# Substitutions in an antibody Fv modelled against a lipoyl-binding domain

The target is a lipoyl-binding domain-containing protein from Bacillales, possibly just one domain of it.

Target sequence: MKVRYEIISPYHGVITRVLSSPYSYIYEGESVCLIKTENALVEIKADLSGSIESLYVKQGEVVAPGKVLATIEEDFLSVNAGSD

Starting Fv, with each chain numbered sequentially: VH: QVQLVQSGAEVKKPGSSVKVSCKASGGSFRYSLIGWVRQAPGQGLEWVGSVFVIYGVTNYARKFQGRVTITADKSSNIAYMELTSLRFEDTAVYYCARRLLFTEDDEPTGQRSNKVVWGQGTTVTVSS VL: QSALTQPPSASGSPGQSVTISCTGTYNDVRNFDYLSWYQQHAGKVPKLMIFEVSNRPSGVPDRFSGSKSGNTASLTVSGLQAEDEADYYCSSRDLNTSYVVFGGGTKLTVL

Computed backbone of the complex, before any changes:
């Protein structure tokens, strides 16, 4: 069973760097991208480990809260703390 | 089965506060965007605010800034919306809605499924 | 205050197509890249029908479609059925303020 996780921006801002690539493996805590908000430069980090399936943003793009930045595919139930 | 169950109807006086709860079941609560939307009688939908449960980050509509607090309790899987200094125009049905960020399927690479589940609504009546 | 304008009503006969518009008051067409449509039957909770302009969630019939042109998004309901009678709301996120906005709603009547 494959699980997909959407990494979303909680912030309004501009993507200043994209630090990950499609189809690469990313570990929990590693940075996906940098966002320049009104007051700060913030890192968006992966919340779980897995393969990046898709990347939906590029440098210079304006994003709002809720924008999907990337999807991570993990081949496992171990990330599912809640029961389905 | 993903569900949101909200607390019961409330009758409040002007100037008081209300705190509405939204209990989530199914899917991992941590991986949720919880939004609050209200609907006054005979009116359209109006966004109140949201919380990104993973980050604890909130966003509030400008008209509610300073009067609303949205929280999420990961240990109980309950989100809350508290609205203070109630006015007659705050009379509405208040909905919570959950966008699930975590899905299980065998779908092709790059395809997204946006699942949004709504609570049943909580009627808040402000009257003297 | 709503930045999205919808007609207050629309109607059609069974089997026909009806298009509901959602027009922004801003000139930045990127505000509609995040546009969603919600259906609400009388006395019921809203249901997401379209997200990101034209994508249908699982379980939404393919007779519901979305599009945009300029600062106007459109929801088209083809093969109109009696159960399509409902209120329809567009929604988007303003990229300048980050606030979510809803259109005023369109009451769709099936004649």
């Amino acid at each position: 069973m494959k699980v997909r996780y959407e990494i979303i921006s909680p912030y309004h801002g501009v993507i200043t760097r994209v630090l990950s690539s499609p189809y690469s493996y990313i570990y929990e805590g590693e940075s996906v991208c940098l966002i320049k908000t009104e007051n700060a430069l913030v890192e968006i980090k992966a919340d779980l480990s897995g393969s990046i399936e898709s990347l939906y943003v590029k440098q210079g793009e304006v994003v709002a809260p809720g924008k999907v930045l990337a999807t991570i595919e993990e081949d496992f139930l171990s990330v599912n703390a809640g029961s389905d | 089965q993903v569900q949101l169950v909200q607390s019961g109807a409330e009758v409040k006086k002007p100037g008081s506060s209300v705190k509405v709860s939204c209990k989530a079941s199914g899917g991992s609560f941590r991986y949720s965007l919880i939004g609050w939307v209200r609907q006054a009688p005979g009116q359209g939908l109006e966004w109140v605010g949201s919380v990104f449960v993973i980050y604890g980050v909130t966003n509030y509509a400008r008209k509610f800034q300073g009067r609303v607090t949205i929280t999420a309790d990961k240990s109980s899987n309950i989100a809350y919306m508290e609205l203070t200094s109630l006015r007659f125009e705050d009379t509405a049905v208040y909905y919570c809605a959950r966008r699930l960020l975590f899905t299980e399927d065998d779908e092709p690479t790059g395809q997204r499924s946006n699942k949004v589940v709504w609570g049943q609504g909580t009627t808040v009546t402000v009257s003297s | 205050q709503s930045a999205l304008t919808q007609p207050p009503s629309a109607s059609g006969s069974p089997g026909q197509s009806v298009t509901i518009s959602c027009t922004g008051t801003y000139n930045d067409v990127r505000n509609f890249d995040y546009l969603s449509w919600y259906q609400q039957h009388a006395g019921k909770v809203p249901k997401l029908m379209i997200f990101e302009v034209s994508n249908r969630p699982s379980g939404v019939p393919d007779r519901f479609s979305g599009s945009k042109s300029g600062n106007t998004a459109s929801l088209t309901v083809s093969g109109l059925q009696a159960e399509d009678e409902a209120d329809y709301y567009c929604s988007s996120r303003d990229l300048n303020t980050s606030y979510v906005v809803f259109g005023g709603g369109t009451k769709l009547t099936v004649l």

Every structure here, and every gain, loss or neutral effect, is a computational estimate rather than a measurement.

## Variant 1

Light p.Pro57Ala replaces a CDR-L2 proline that has no steady contact with the target. Predicted binding is essentially unchanged, and the starting design remains the parent. Alanine makes no lasting contact either, which probably explains the indifference.

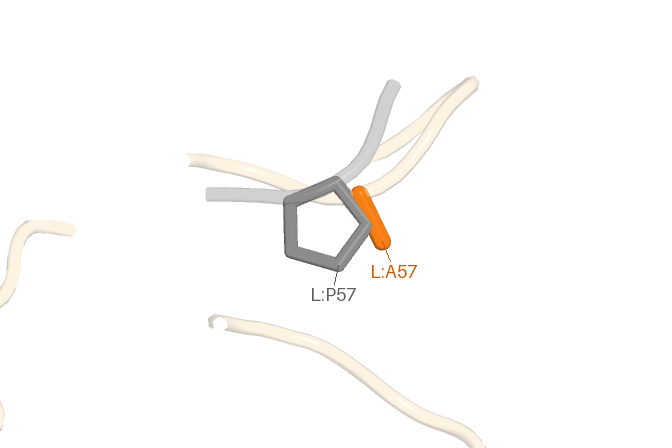
Light p.Pro57Ala, with the old side chain gray and the new one orange; target residues, blue in close-ups, are too distant to appear. Only one of the repeated predictions is pictured each time, with dashes for its possible hydrogen bonds; the text goes by what most predictions agree on, which may be fewer bonds.

## Variant 2

The substitutions are heavy p.Phe52Val/p.Asn59Ser/p.Leu101Arg/p.Gln111Phe. In CDR-H2, Phe52 lies against target Ile8, Pro10, Pro65 and Gly66, and Asn59 against target Pro65. In CDR-H3, Leu101 touches target Tyr5 and Ile8 and hydrogen-bonds to target Glu6, backbone to backbone, while Gln111 has no stable contact.

Predicted binding is greatly reduced, and the model finds no reliable placement. Shrinking an aromatic and putting charge against a nonpolar patch are both plausible causes, but neither is isolated.

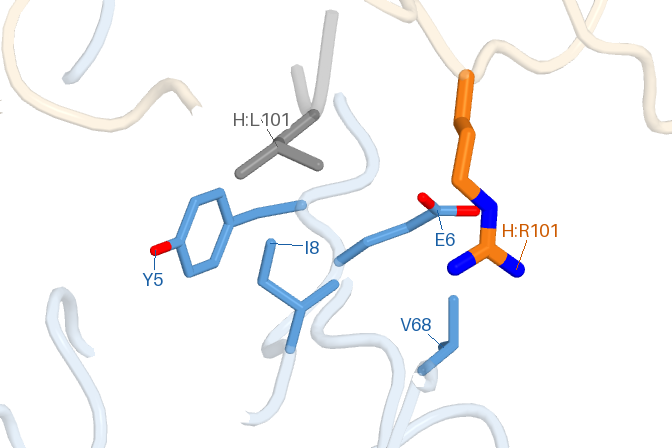
Heavy p.Leu101Arg, overlaid on the parent's pose, with target Tyr5, Glu6, Ile8 and Val68.

## Variant 3

Heavy p.Leu101Asn changes only the leucine that rests on target Tyr5 and Ile8. By the model, this variant is far less likely to bind, and its position on the target is uncertain. Asparagine is similar in size but polar, suggesting that this spot needs a hydrophobic side chain.

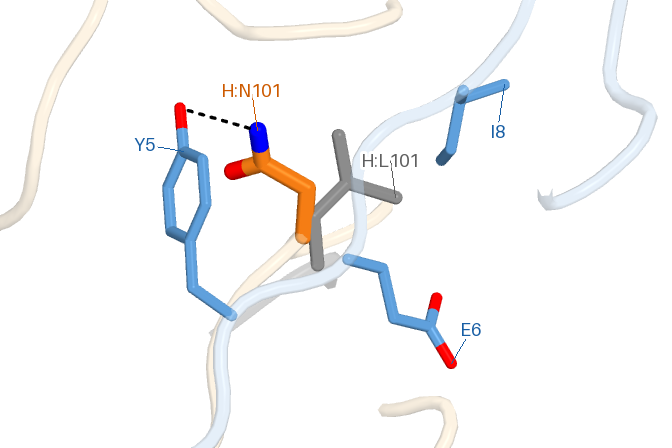
Heavy p.Leu101Asn beside target Tyr5, Glu6 and Ile8.

## Variant 4

Heavy p.Tyr55Phe/p.Leu101Ile/p.Gly110Asp comes with light p.Ser98Phe. Heavy Tyr55 touches target Pro10, heavy Leu101 meets target Tyr5 and Ile8, and the heavy Gly110 backbone hydrogen-bonds to target Glu53 and Tyr56. Light Ser98 sits against target Pro65.

The combination is predicted to be severely damaging, leaving no dependable complex. Isoleucine stays hydrophobic but branches closer to the backbone, and aspartate brings negative charge near target Glu53. Either could matter, as could the new phenylalanines.

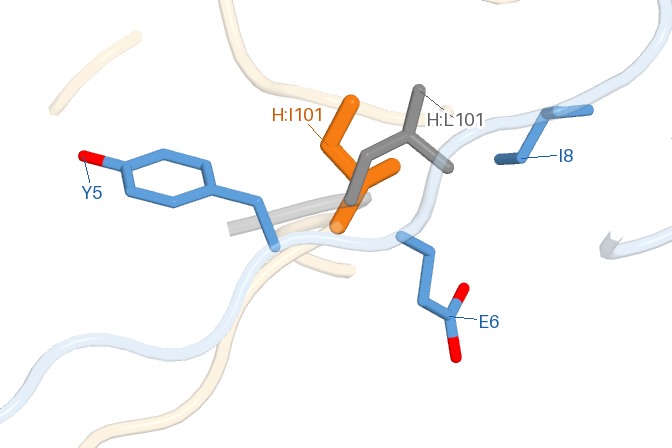
Heavy p.Leu101Ile beside target Tyr5, Glu6 and Ile8.

## Variant 5

Heavy p.Leu101Thr again alters the side chain facing target Tyr5 and Ile8. It underperforms badly in silico, without a trustworthy binding geometry. Threonine is shorter, more polar and branched near the backbone. Together, the replacements suggest that both leucine's nonpolar surface and its shape matter, though only asparagine and threonine are tested alone.

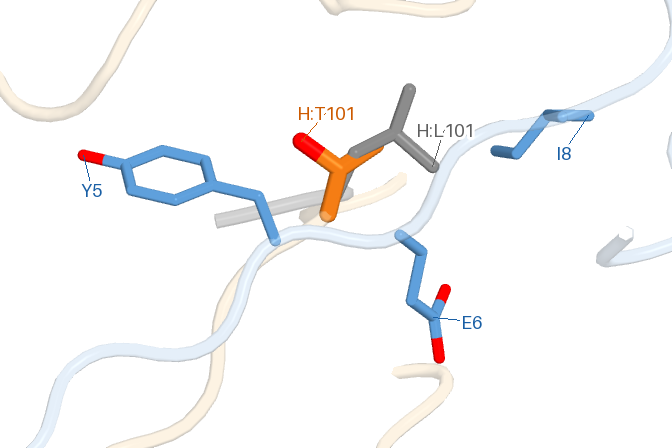
Heavy p.Leu101Thr beside target Tyr5, Glu6 and Ile8.

## Variant 6

This variant carries heavy p.Ile54Lys/p.Phe102Tyr/p.Glu107Pro/p.Pro108Glu. Ile54 leans on target Asp47, and Phe102 on target Val3, Tyr5, Leu48 and Val79. The Glu107 backbone hydrogen-bonds to target Arg4, which Pro108 only grazes.

Predicted binding is reduced. Heavy Lys54 forms a salt bridge with target Asp47, but heavy Tyr102 keeps only target Val3 and Tyr5, and heavy Pro107 and Glu108 hold no steady contact. The Fv also shifts, bringing heavy Arg112 near target Arg4 and light Glu52 near target Glu6. Lost packing and like-charge repulsion may outweigh the salt bridge.

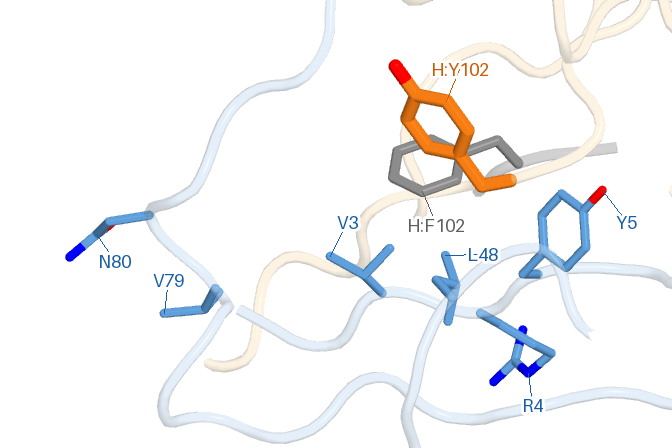
Heavy p.Phe102Tyr with target Val3, Arg4, Tyr5, Leu48, Val79 and Asn80.

## Variant 7

Heavy p.Tyr31Met replaces a CDR-H1 ring that contacts target Tyr5 and Leu48. The substitution is predicted to be tolerated, with no clear gain, so the parent stays. Methionine retains the contact with target Tyr5 but not Leu48, suggesting that a flexible nonpolar chain can do the essential job.

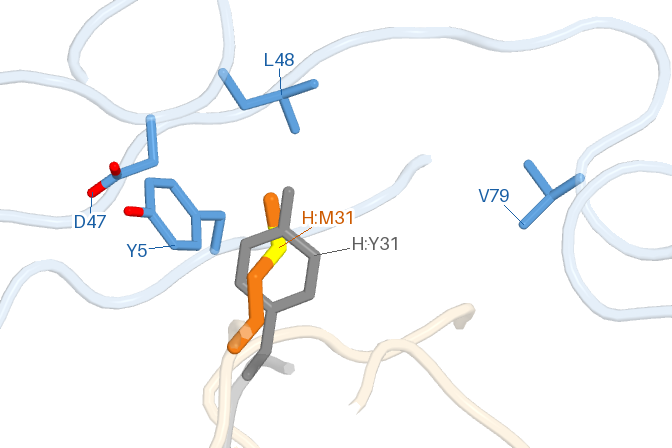
Heavy p.Tyr31Met with target Tyr5, Asp47, Leu48 and Val79.

## Variant 8

Heavy p.Tyr31Asn/p.Tyr55Leu/p.Thr109Ser is combined with light p.Asn96Ser. Heavy Tyr31 covers target Tyr5 and Leu48, and heavy Tyr55 meets target Pro10. Heavy Thr109 brushes target Arg4 and Glu53, and light Asn96 brushes target His12.

The model rates binding as much less likely and cannot settle on an orientation. Removing both rings may strip away too much packing surface, although individual effects are unresolved.

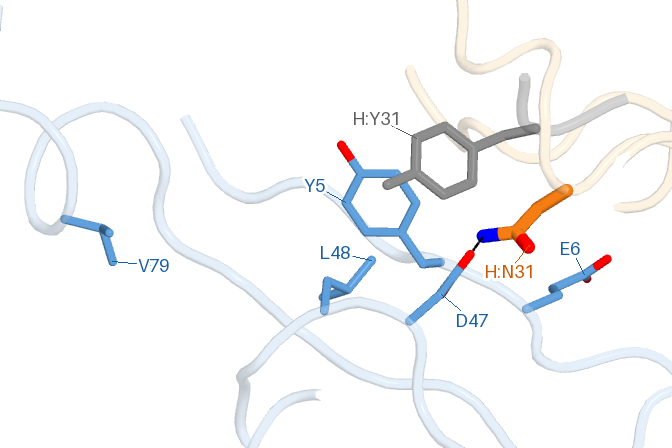
Heavy p.Tyr31Asn with target Tyr5, Glu6, Asp47, Leu48 and Val79.

## Variant 9

Heavy p.Glu107Asp shortens a CDR-H3 residue whose backbone hydrogen-bonds to target Arg4. Predicted binding is about the same, and the substitution is not kept. Heavy Asp107 loses that bond, but the heavy Gln111 backbone gains one to the same arginine, perhaps compensating.

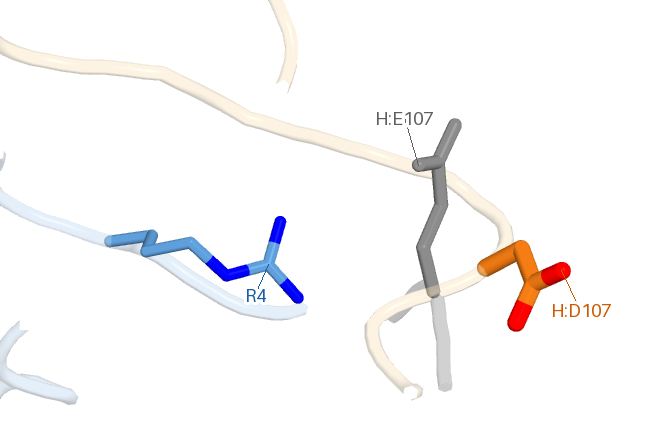
Heavy p.Glu107Asp beside target Arg4.

## Variant 10

Heavy p.Ile34Phe/p.Thr58Ala/p.Thr103Gln accompanies light p.Phe32Tyr. Of the old residues, only heavy Thr103 steadily engages the target, pairing backbones with target Arg4.

The variant outperforms in silico and becomes the parent, with all four substitutions carried forward. Heavy Gln103 preserves the pairing and adds a hydrogen bond to target Arg4, while the other new residues make no persistent contact. Target Asp47 gains a salt bridge from heavy Arg30, plus packing and hydrogen bonding from heavy Tyr31, though light Leu95 leaves target Ala64. The added polar contacts may explain the gain, but no single substitution can be credited.

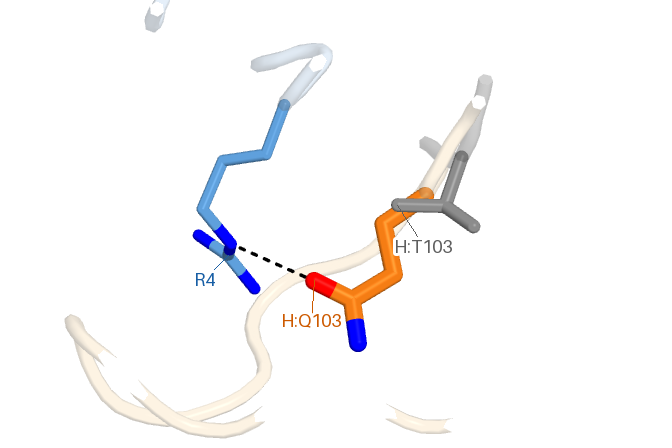
Heavy p.Thr103Gln beside target Arg4.

## Variant 11

Heavy p.Ile54Arg replaces the CDR-H2 isoleucine lying against target Asp47. This substitution is predicted to be damaging. Arginine keeps that contact and forms a salt bridge, yet heavy Tyr55 loses a hydrogen bond to the target Ile8 backbone, and heavy Gln103 loses its extra bond to target Arg4. Light Asp33 gains a salt bridge with target Lys67 but approaches the like-charged target Glu61. As with lysine earlier, pairing with the aspartate apparently fails to repay disturbances elsewhere.

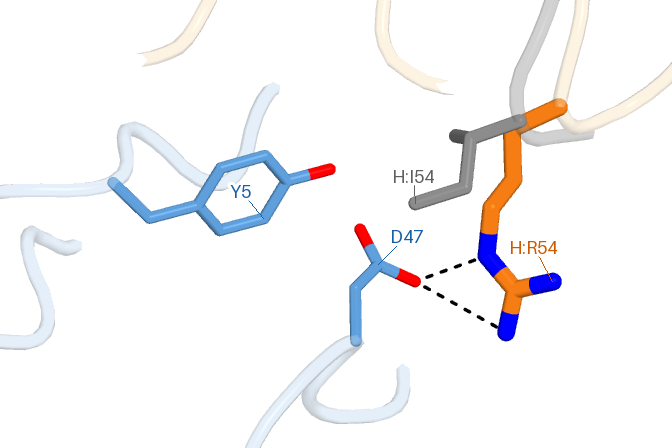
Heavy p.Ile54Arg with target Tyr5 and Asp47.

## Variant 12

Heavy p.Tyr31Ser/p.Phe102Met is joined by light p.Tyr34His/p.Leu95Asn. Heavy Tyr31 contacts target Tyr5, Asp47 and Leu48, and heavy Phe102 touches target Tyr5. Light Tyr34 lies along target Lys67 and hydrogen-bonds to the target Ala64 backbone, while the light Leu95 backbone bonds to target His12.

Predicted binding falls sharply. Heavy Met102 reaches target Val3 and Tyr5, and light Asn95 keeps the backbone bond. However, heavy Ser31 only skims target Tyr5, and light His34 only skims target Ala64. Losing the tyrosines' packing and hydrogen bonds is a likely, though unisolated, cause.

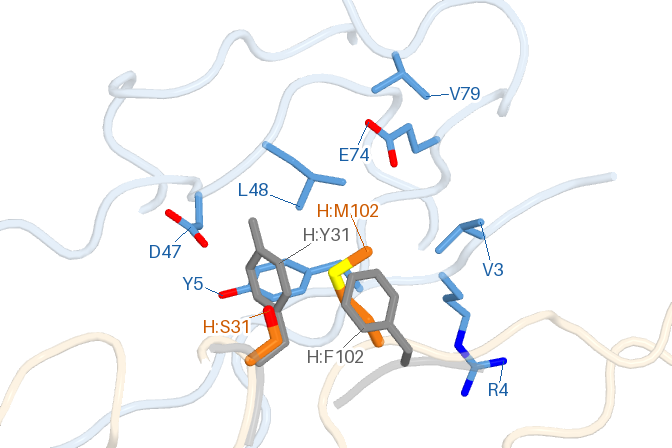
Heavy p.Tyr31Ser/p.Phe102Met with target Val3, Arg4, Tyr5, Asp47, Leu48, Glu74 and Val79.

## Variant 13

Light p.Arg93Tyr changes a CDR-L3 arginine that rests against target Ala64 and Pro65 and hydrogen-bonds to that proline's backbone. The substitution is predicted to be strongly advantageous, and this variant becomes the parent.

Tyrosine gives up the hydrogen bond but covers target His12 as well as Ala64 and Pro65. Light Tyr32 and Tyr34 now engage target Val62, and light Leu95 presses against target His12. A broad, uncharged ring probably suits this largely nonpolar surface better than arginine. Heavy Gln103 loses its extra bond to target Arg4, so that bond seems dispensable.

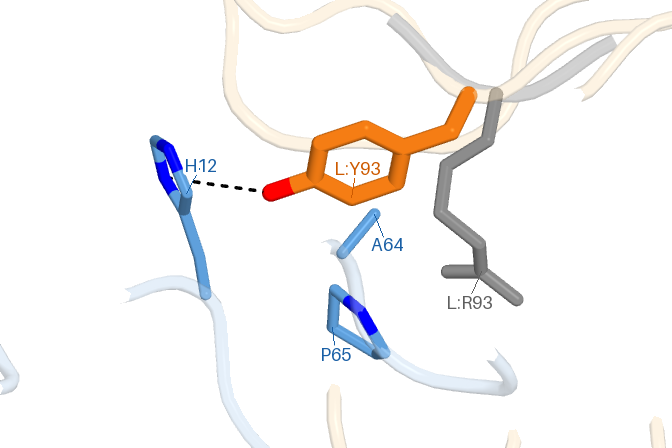
Light p.Arg93Tyr with target His12, Ala64 and Pro65.

## Variant 14

Heavy p.Asn59Trp/p.Pro108Tyr is paired with light p.Tyr34Glu/p.Tyr93His. Heavy Asn59 touches target Pro65, and heavy Pro108 grazes target Arg4. Light Tyr34 contacts target Ala64 and Lys67 and bonds to the backbone of target Val62 and Ala64. Light Tyr93 spans target His12, Ala64 and Pro65.

This variant is much less likely to bind, by the model. Heavy Trp59 still meets target Pro65, but heavy Tyr108 finds no steady partner. Light Glu34 retains only target Lys67, and light His93 only target Ala64. The Fv shifts, placing heavy Arg112 near target Arg4. Weakened light-chain packing plausibly contributes, though the substitutions cannot be separated.

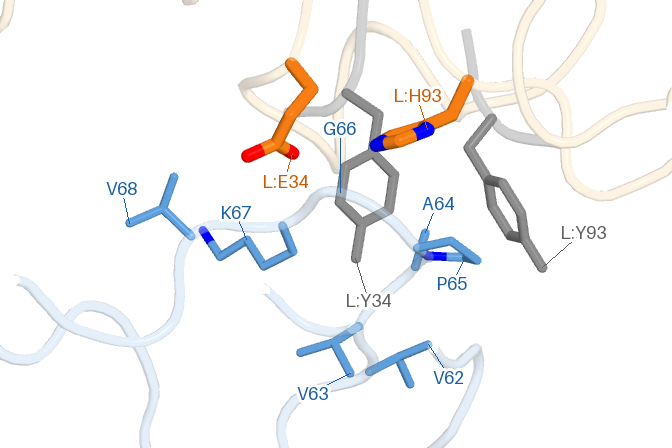
Light p.Tyr34Glu/p.Tyr93His with target Val62, Val63, Ala64, Pro65, Gly66, Lys67 and Val68.

## Variant 15

Heavy p.Ile54Leu/p.Arg99Phe/p.Gln103Thr comes with light p.Tyr32Ile. Heavy Ile54 contacts target Asp47, heavy Gln103 pairs backbones with target Arg4, and light Tyr32 touches target Val62. Heavy Arg99 forms a salt bridge with target Glu6 and bonds to the target Gly66 backbone.

The variant underperforms by a wide margin in silico, with no credible docked arrangement. Phenylalanine can supply neither of the arginine's polar interactions, making it a reasonable suspect, but it is never tested alone.

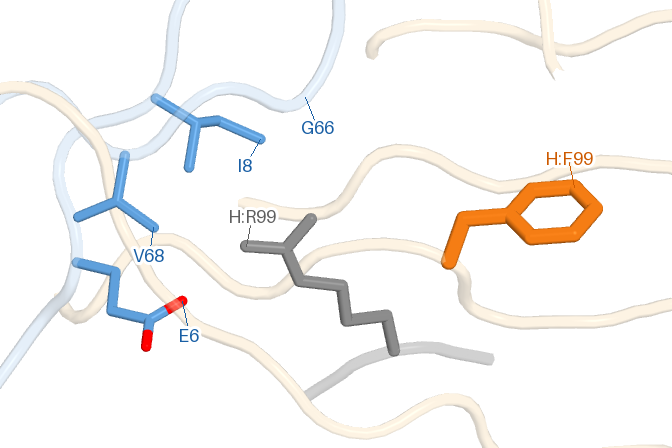
Heavy p.Arg99Phe, overlaid on the parent's pose, with target Glu6, Ile8, Gly66 and Val68.

## The best design and what the target favors

Variant 13 is best overall, carrying heavy p.Ile34Phe/p.Thr58Ala/p.Thr103Gln and light p.Phe32Tyr/p.Arg93Tyr. Its predicted binding is far better than the starting design's, and its interface is modelled with confidence.

Final sequence: VH: QVQLVQSGAEVKKPGSSVKVSCKASGGSFRYSLFGWVRQAPGQGLEWVGSVFVIYGVANYARKFQGRVTITADKSSNIAYMELTSLRFEDTAVYYCARRLLFQEDDEPTGQRSNKVVWGQGTTVTVSS VL: QSALTQPPSASGSPGQSVTISCTGTYNDVRNYDYLSWYQQHAGKVPKLMIFEVSNRPSGVPDRFSGSKSGNTASLTVSGLQAEDEADYYCSSYDLNTSYVVFGGGTKLTVL

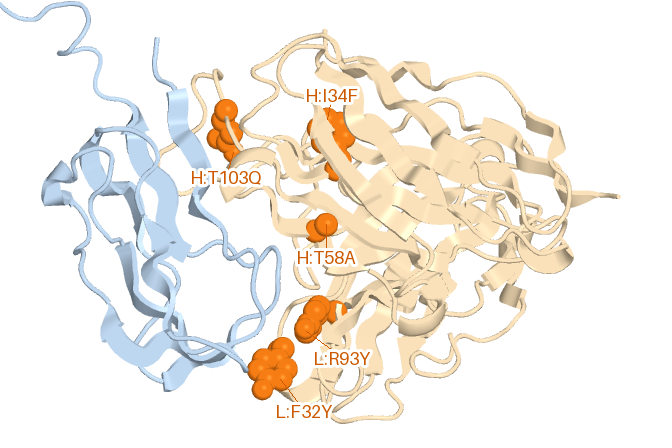
The final complex, with the target pale blue, the binder pale orange and side chains that differ from the start as orange spheres.

The predictions favor a CDR-H3 that pairs backbones with target Arg4 and Glu6 and places heavy Leu101 against target Ile8. They also favor tyrosine at light 93, over target His12, Ala64 and Pro65. Single substitutions support both side-chain preferences.

Less directly, the models favor aromatics at heavy 52 and 55 around target Ile8 and Pro10, and at heavy 102 against target Tyr5. Tyrosines at light 32 and 34 suit the stretch from target Val62 to Lys67. Heavy 31 appears to need a sizeable side chain against target Tyr5, with methionine tolerated in the starting design. The best model pairs heavy Arg99 with target Glu6 and heavy Arg30 with target Asp47.

The predictions argue against polar residues at heavy 101, swapping heavy Ile54 for a long cation, and combinations that strip out interface tyrosines or bring like charges together.